Mutating a minibinder against a Panacagrimonas acyl-CoA thioester hydrolase

The target is acyl-CoA thioester hydrolase from Panacagrimonas: MTAPPCREEFRYFCRLDTRWGDVDSMGHINNAKFITYDEQARTDYIEERQTAAGLTGPNFILARICCDFLQQLRHPSQIDYGMRITRIGRSSMETQGAIFVGDRCHSRTQGVVVWFDYKTQKTMPIPESVRRSVVDFEIVKPAE

The starting binder is: GKEVVERTVWLTQRELEKYLERLIEAAVRRNPGELLRYRVDIDILASDGDEVLFRVRIEFEFA

A model of the two together, with the target as the first chain:
């Protein structure tokens, strides 16, 4: 049983404006576009944490994403896309994303990213400095 | 209703999420009900230069 995410659980937000090209014939944002919104927030979040840790990337790949659509999102909207890490393993992180318009949560995602060396195409351990950067950043501390 | 789509495809890393978007758009177009959730699982099967052989499985649940 899962309650909708609360805005207060998130420190990181990416502001996104909806676009007419994202709208279906009913005036709602096409649900397929939400994977792209999540990708933007996820990538920016991780790049910021890596930069804070003195590293550069990319160093991860998406392994799983689940999206629940809680309310329809209409254009035009200014959305705040919250992104946080809920668990940090040896080579993986579990993510939670959420679309907010004001305090209303319109969708949520749960994802898994795996630290990954693009040149060798192999998983790699999360650098300790990145782990510390994420843990220090998050309001609700990720499970380790 | 439920639908499952599975594809095995050579893509670059940059192409992956746009490809997923296309699969989801197609599923939404095929189904009259409202999309309630989806779950994507991605496996890496092989690589050759900048291309990766992905196995993508998407489970959809429609109203």
């Amino acid at each position: 049983m899962t309650a909708p995410p609360c805005r207060e659980e998130f420190r990181y937000f990416c502001r996104l404006d909806t676009r007419w090209g994202d709208v279906d014939s009913m005036g709602h944002i096409n649900n397929a576009k939400f994977i792209t919104y999540d990708e933007q927030a996820r990538t920016d979040y991780i790049e910021e944490r890596q930069t804070a840790a003195g590293l550069t990337g990319p160093n991860f790949i998406l392994a799983r994403i689940c999206c629940d659509f809680l309310q329809q999102l209409r254009h035009p909207s200014q959305i705040d896309y919250g992104m946080r890490i809920t668990r940090i393993g040896r080579s993986s992180m579990e993510t939670q994303g959420a679309i907010f318009v004001g305090d209303r949560c319109h969708s949520r995602t749960q994802g898994v990213v795996v630290w990954f060396d693009y040149k060798t195409q192999k998983t790699m351990p999360i650098p300790e400095s990145v782990r510390r950067s994420v843990v220090d950043f998050e309001i609700v501390k990720p499970a380790e | 209703g439920k639908e499952v789509v599975e594809r095995t495809v050579w893509l670059t890393q940059r192409e992956l999420e746009k490809y997923l978007e296309r699969l989801i758009e197609a599923a939404v177009r095929r189904n009259p009900g409202e999309l309630l959730r989806y779950r994507v699982d991605i496996d890496i099967l092989a690589s050759d230069g900048d291309e990766v052989l992905f196995r993508v499985r998407i489970e959809f649940e429609f109203a």

All structures and binding changes described here are computational predictions, not experimental observations.

The first mutant is Glu17→Asp, in the binder's first helix. Glu17 forms a salt bridge with target Arg42 while lying against the like-charged target Glu39. Predicted affinity is essentially unchanged. The shorter acid keeps both the attraction and the repulsion, which probably explains the tie. The starting binder remains the parent, meaning the best design so far, which is replaced only when a mutant ranks higher.

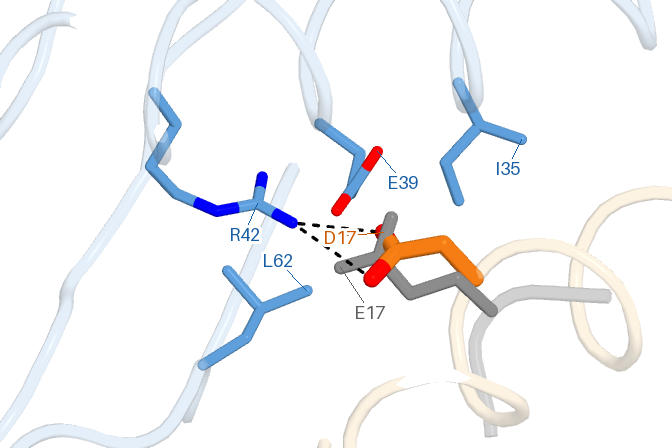
Glu17→Asp near target Glu39 and Arg42, with the old side chain in gray, the new one in orange and target residues in blue. Each close-up shows one of several predicted models, with close polar atoms joined by dashes; some don't hold up in repeat predictions, and the text doesn't count them.

Leu35→Lys/Arg37→Val changes a loop leucine that rests on target Phe69 and an arginine in the binder's second strand that pairs with target Asp68. This mutant is predicted to bind much more weakly. Lys35 finds no stable partner, Val37 only grazes target Cys67 and Asp68, and binder Leu36 loses its backbone hydrogen bond to Phe69. This end of the strand seems to loosen, though either mutation could be responsible.

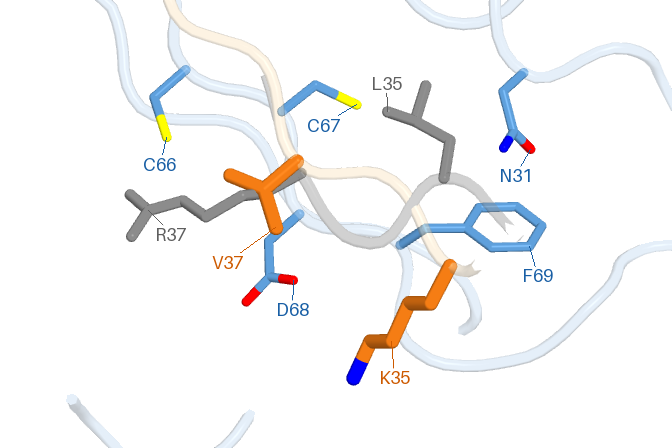
Leu35→Lys/Arg37→Val with target Cys67, Asp68 and Phe69.

Glu25→Ile replaces a helix residue that touches target Ala32. The mutation is predicted to be harmless, but brings no gain and is not kept. Isoleucine touches the same alanine, so the extra hydrophobicity apparently finds little more to bury.

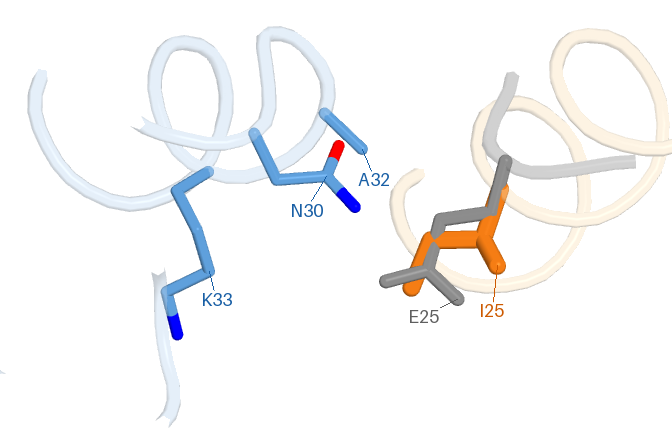
Glu25→Ile beside target Asn30, Ala32 and Lys33.

Leu36→Val alters the strand residue whose backbone hydrogen-bonds to target Phe69. The mutant ranks about level with the parent. Valine makes the same bond, as is reasonable for a contact that runs through the main chain.

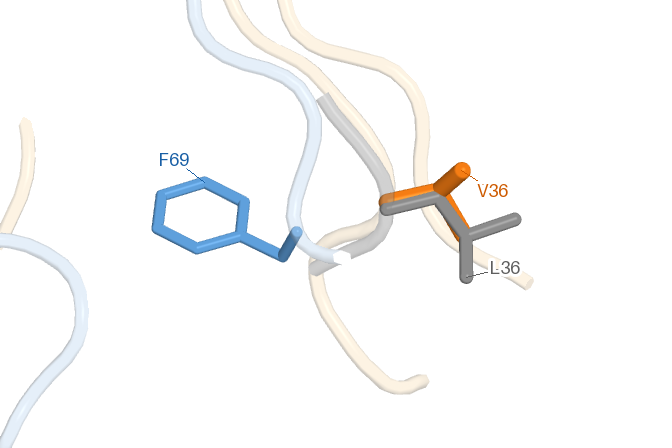
Leu36→Val next to target Phe69.

Farther along the strand, Asp41→Ser removes an acid that forms a salt bridge with target Arg64. Predicted affinity hardly moves. The binder adopts a different pose, with serine only brushing target Arg64, Ile65 and Cys66. The salt bridge looks dispensable, although the shift in pose complicates the comparison.

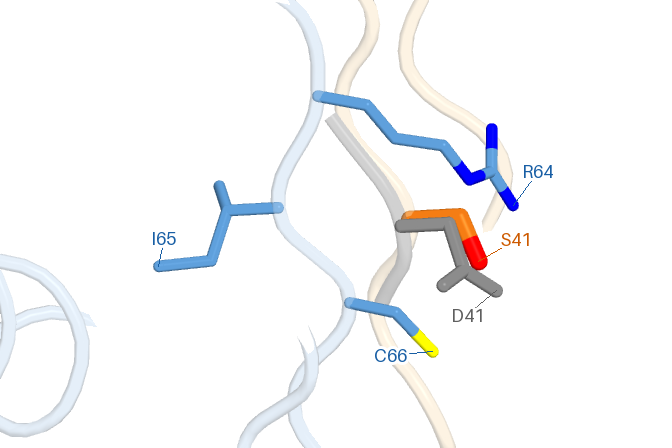
Asp41→Ser near target Arg64, Ile65 and Cys66, with the parent overlaid on the new pose.

Leu35→Asn changes only the loop leucine that sits against target Phe69. Predicted affinity decreases sharply. Asparagine makes no lasting contact, and the backbone bond between binder Leu36 and target Phe69 disappears again. Both polar replacements show this pattern, suggesting that hydrophobic packing at position 35 holds the neighboring backbone in place.

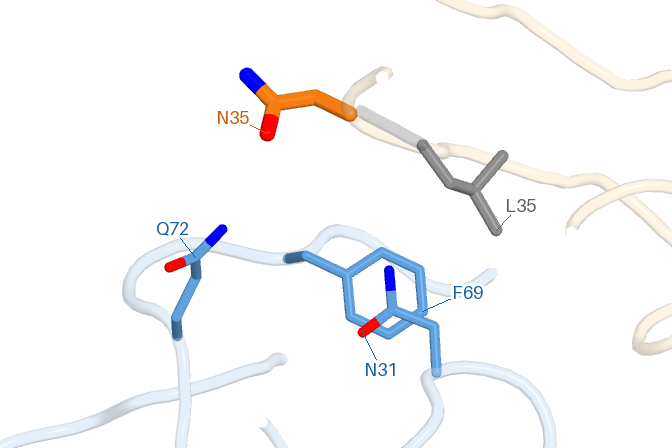
Leu35→Asn with target Asn31, Phe69 and Gln72.

Asp41→Pro returns to the strand partner of target Arg64. The mutant ranks far lower than the parent. Proline lies against target Cys66, and the binder sits differently. Since serine gives up the salt bridge without penalty, the likelier cause is proline itself, whose ring restricts the backbone and removes the amide hydrogen used in sheet pairing.

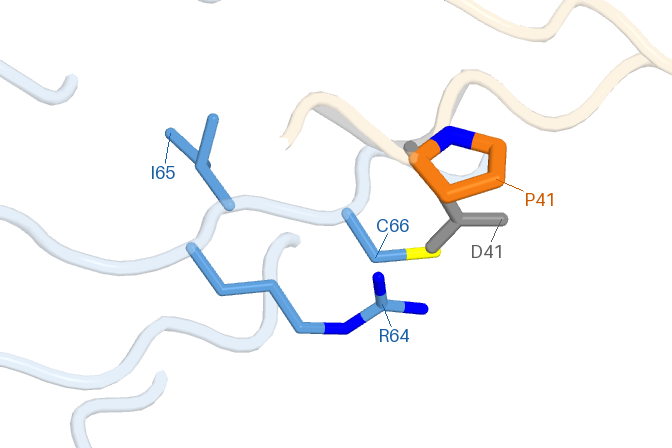
Asp41→Pro near target Arg64, Ile65 and Cys66, with the parent superimposed on the new pose.

Glu17→Asp/Glu34→Pro shortens the acid facing target Arg42 and replaces a loop residue that hydrogen-bonds to target Gln72. The pair is predicted to be neutral. Asp17 keeps its contacts, while Pro34 has no consistent partner. Elsewhere, binder Val52 meets target Tyr118 and binder Asp41 loses its salt bridge. The Gln72 bond seems unnecessary, and this loop position appears to accept proline.

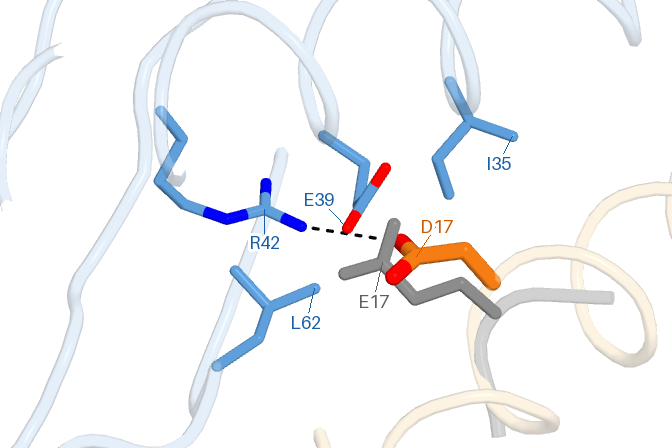
The Glu17→Asp half of the pair, with target Glu39 and Arg42.

Ile42→Phe enlarges a strand residue that contacts target Leu62 and Ala63 and pairs with the Ala63 backbone. It is predicted to be harmful. Phenylalanine retains all those interactions, so the contacts do not explain the drop. The ring may simply fit less well than a β-branched side chain.

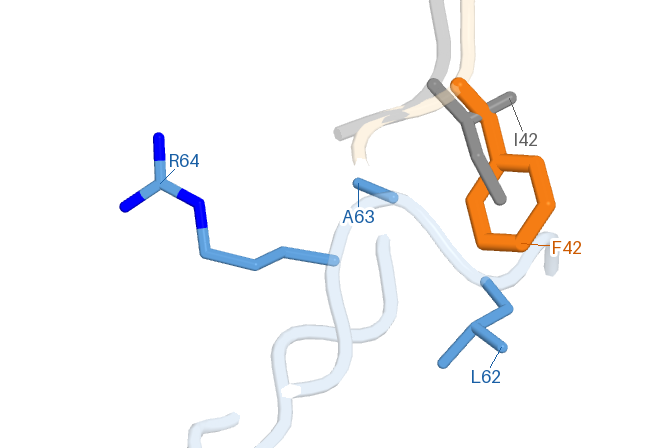
Ile42→Phe against target Leu62, Ala63 and Arg64.

Arg37→Met puts an uncharged side chain in place of the strand arginine that bridges to target Asp68. The mutant is predicted to bind more weakly. The pose changes, and methionine makes only glancing contact with target Phe69. Valine also loses the bridge in the earlier double mutant, which fits the idea that this charge pair helps position the strand.

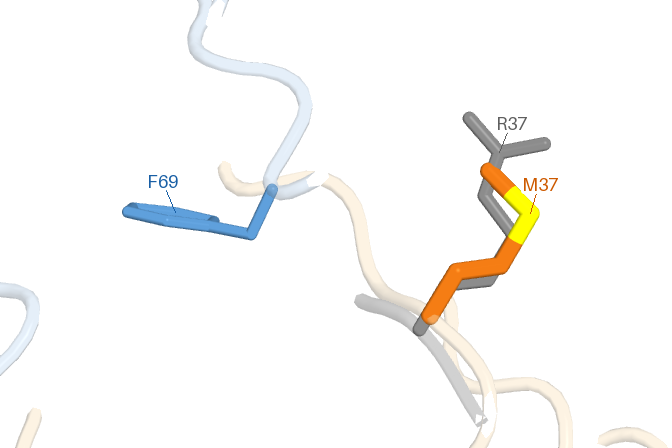
Arg37→Met near target Phe69, with the parent overlaid on the new pose.

Gln13→Ala trims a helix residue lying against target Ile61 and Tyr118. Predicted affinity increases, and this mutant becomes the parent. Alanine keeps only the Tyr118 contact, while binder Glu21 now reaches target Ile35. A small, helix-favoring residue may let the helix settle better than a polar amide does on this largely hydrophobic patch.

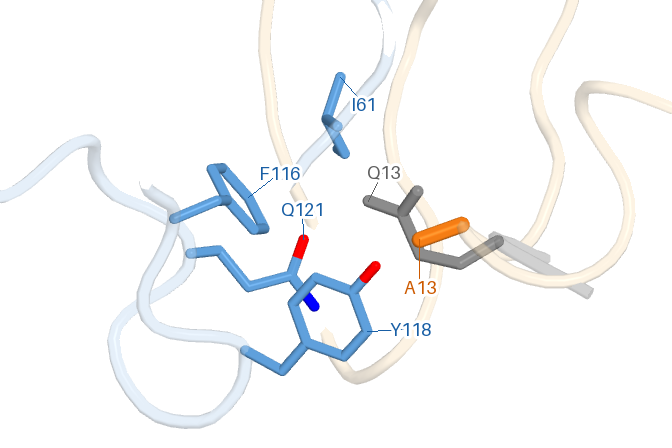
Gln13→Ala with target Ile61, Phe116 and Tyr118.

On the Ala13 parent, Glu17→Leu/Arg39→Pro changes both helix and strand. Binder Glu17 bridges to target Arg42 and touches target Glu39 and Leu62, while binder Arg39 rests on target Cys66 near the like-charged Arg64. The combination is predicted to be very harmful. Leu17 contacts target Ile35 and Glu39 but cannot form the salt bridge, Pro39 stays on Cys66, and binder Phe54 leaves target Ile61. Both the lost charge pair and another proline in the strand are plausible causes, and this mutant cannot separate them.

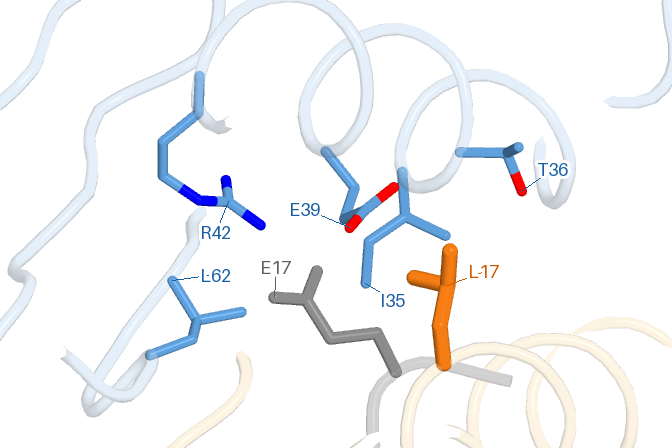
Glu17→Leu among target Ile35, Glu39 and Arg42.

Arg39→Glu/Val52→Leu reverses the charge beside target Arg64 and lengthens a third-strand residue that scarcely reaches target Gln121. The mutant is predicted to bind more tightly, and both mutations are carried forward. The binder's new Glu39 keeps the Cys66 contact and forms a salt bridge with Arg64. Leu52 lies against target Phe116 and Gln121, while binder Ser47 loses touch with Gln121. Turning repulsion into attraction and adding hydrophobic packing could each help, but neither is tested alone.

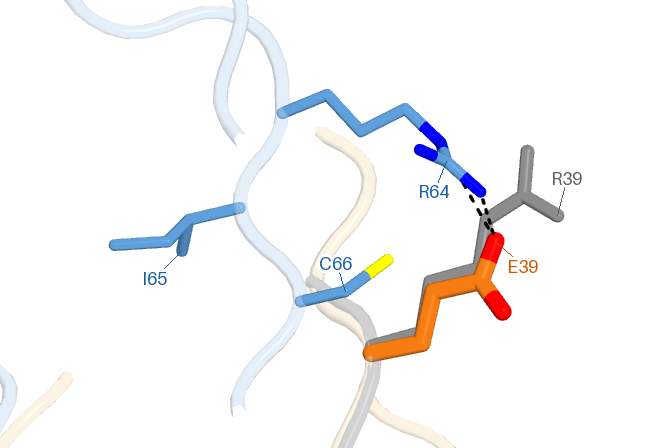
Arg39→Glu beside target Arg64, Ile65 and Cys66.

Glu17→Ala/Asp41→Asn neutralizes the helix acid paired with target Arg42 and a strand acid paired with target Arg64. It ranks lower than the new parent. Ala17 touches only target Glu39, and Asn41 contacts Arg64 without a salt bridge. Binder Arg14, Leu16 and Glu21 also lose some packing, despite small gains elsewhere. The earlier tolerance of Ser41 points toward position 17 as the cause, but that is an inference across different parents.

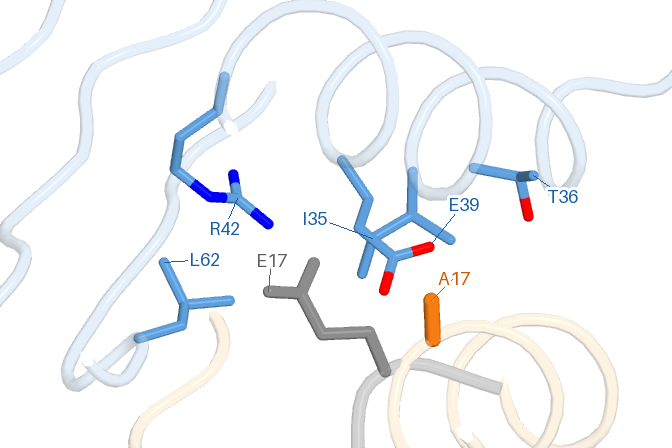
Glu17→Ala with target Glu39, Arg42 and Leu62.

Tyr38→Phe removes the hydroxyl from a strand residue that pairs with the backbone of target Cys67 and lies against Cys67 and Phe69. The mutation is predicted to be helpful and joins the parent. Phe38 keeps the same interactions. Binder Ser47 regains target Gln121 and some helix contacts lapse, so the contacts offer no clear explanation. Possibly the hydroxyl is costly to bury in these nonpolar surroundings.

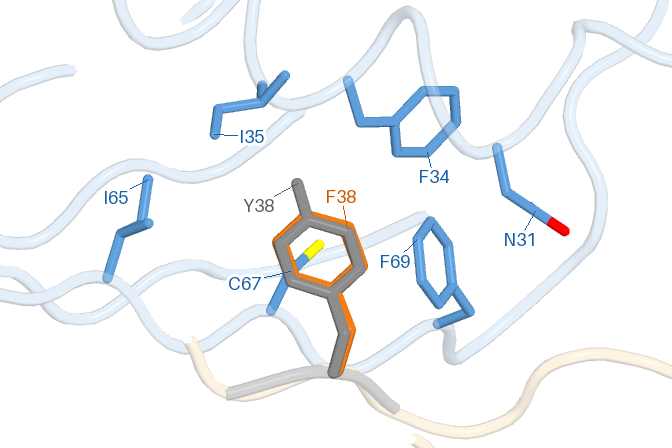
Tyr38→Phe among target Phe34, Ile35, Ile65, Cys67 and Phe69.

Ser47→Arg places a long, positive side chain where the second strand touches target Gln121. Predicted affinity stays about the same, so serine is retained. Arginine contacts target Gln121 and Lys122, but sits near the lysine's positive charge. Binder Gly49 also loses its backbone hydrogen bond to Gln121, and binder Leu16 replaces Ile44 against target Ile61. The gains and losses may cancel.

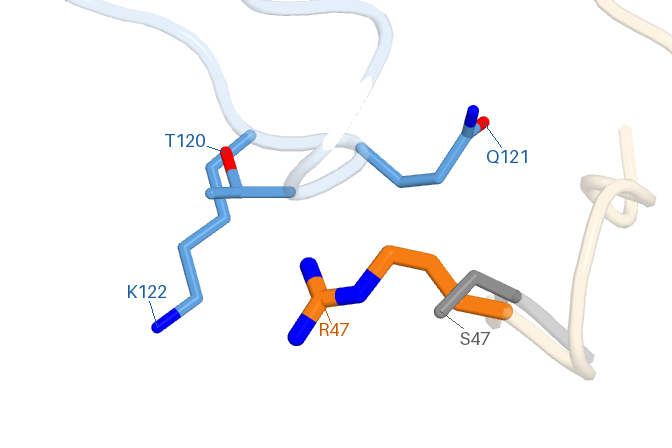
Ser47→Arg near target Thr120, Gln121 and Lys122.

Arg14→Lys/Ser47→Arg combines that same replacement beside target Gln121 with a conservative swap at a helix position that has no persistent target contact in this parent. The mutant ties with the parent in the ranking and is not kept. Lys14 just skims target Tyr118 and Arg47 behaves as before, so the lysine appears to add little.

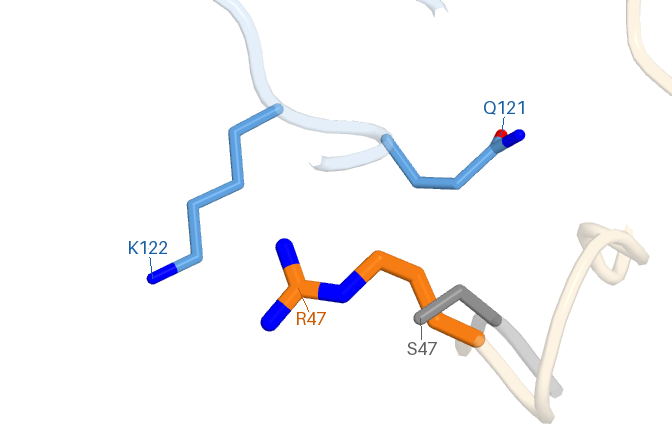
Ser47→Arg in the double mutant, with target Gln121 and Lys122.

The best design overall carries Gln13→Ala/Tyr38→Phe/Arg39→Glu/Val52→Leu. It is predicted to bind much more tightly than the starting binder, and its interface is modelled with confidence. Its sequence is: GKEVVERTVWLTARELEKYLERLIEAAVRRNPGELLRFEVDIDILASDGDELLFRVRIEFEFA

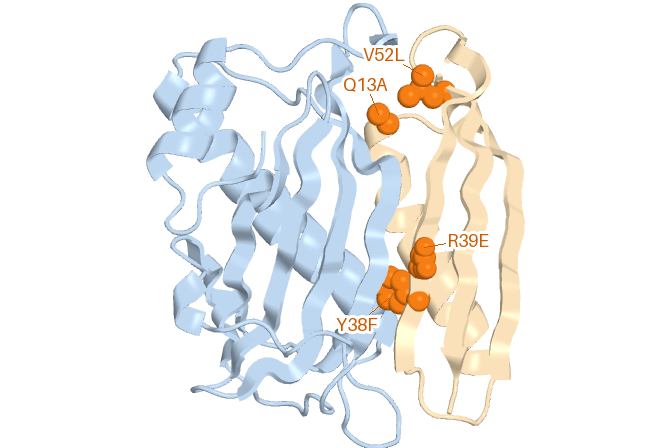
The whole final complex, with the target in pale blue, the binder in pale orange and the mutated side chains as orange spheres.

The predictions favor a binder that pairs a strand with the target's own, using the backbones of binder positions 36, 38, 40 and 42 against target Phe69, Cys67, Ile65 and Ala63. They favor a hydrophobic residue at binder position 35 to cover target Phe69, arginine at 37 for target Asp68, phenylalanine over tyrosine at 38, and isoleucine over phenylalanine at 42. An acid at 39 together with leucine at 52, which reaches target Phe116 and Gln121, is also preferred, although in the final model it is binder Asp41 that bridges to target Arg64.

On the binder's helix, the preferred design has a small residue at 13 against target Tyr118 and an acid at 17 for target Arg42, where glutamate and aspartate rank alike. Binder Leu20, Glu21 and Ile24 cover the target helix around Ala32 and Ile35, but their preferences are untested. Binder positions 14, 25, 34, 36 and 47 tolerate the replacements tried. The predictions argue against polar residues at 35, proline within the pairing strand and loss of the charge at 37, and, less certainly because the evidence comes from double mutants, against removing the acid at 17.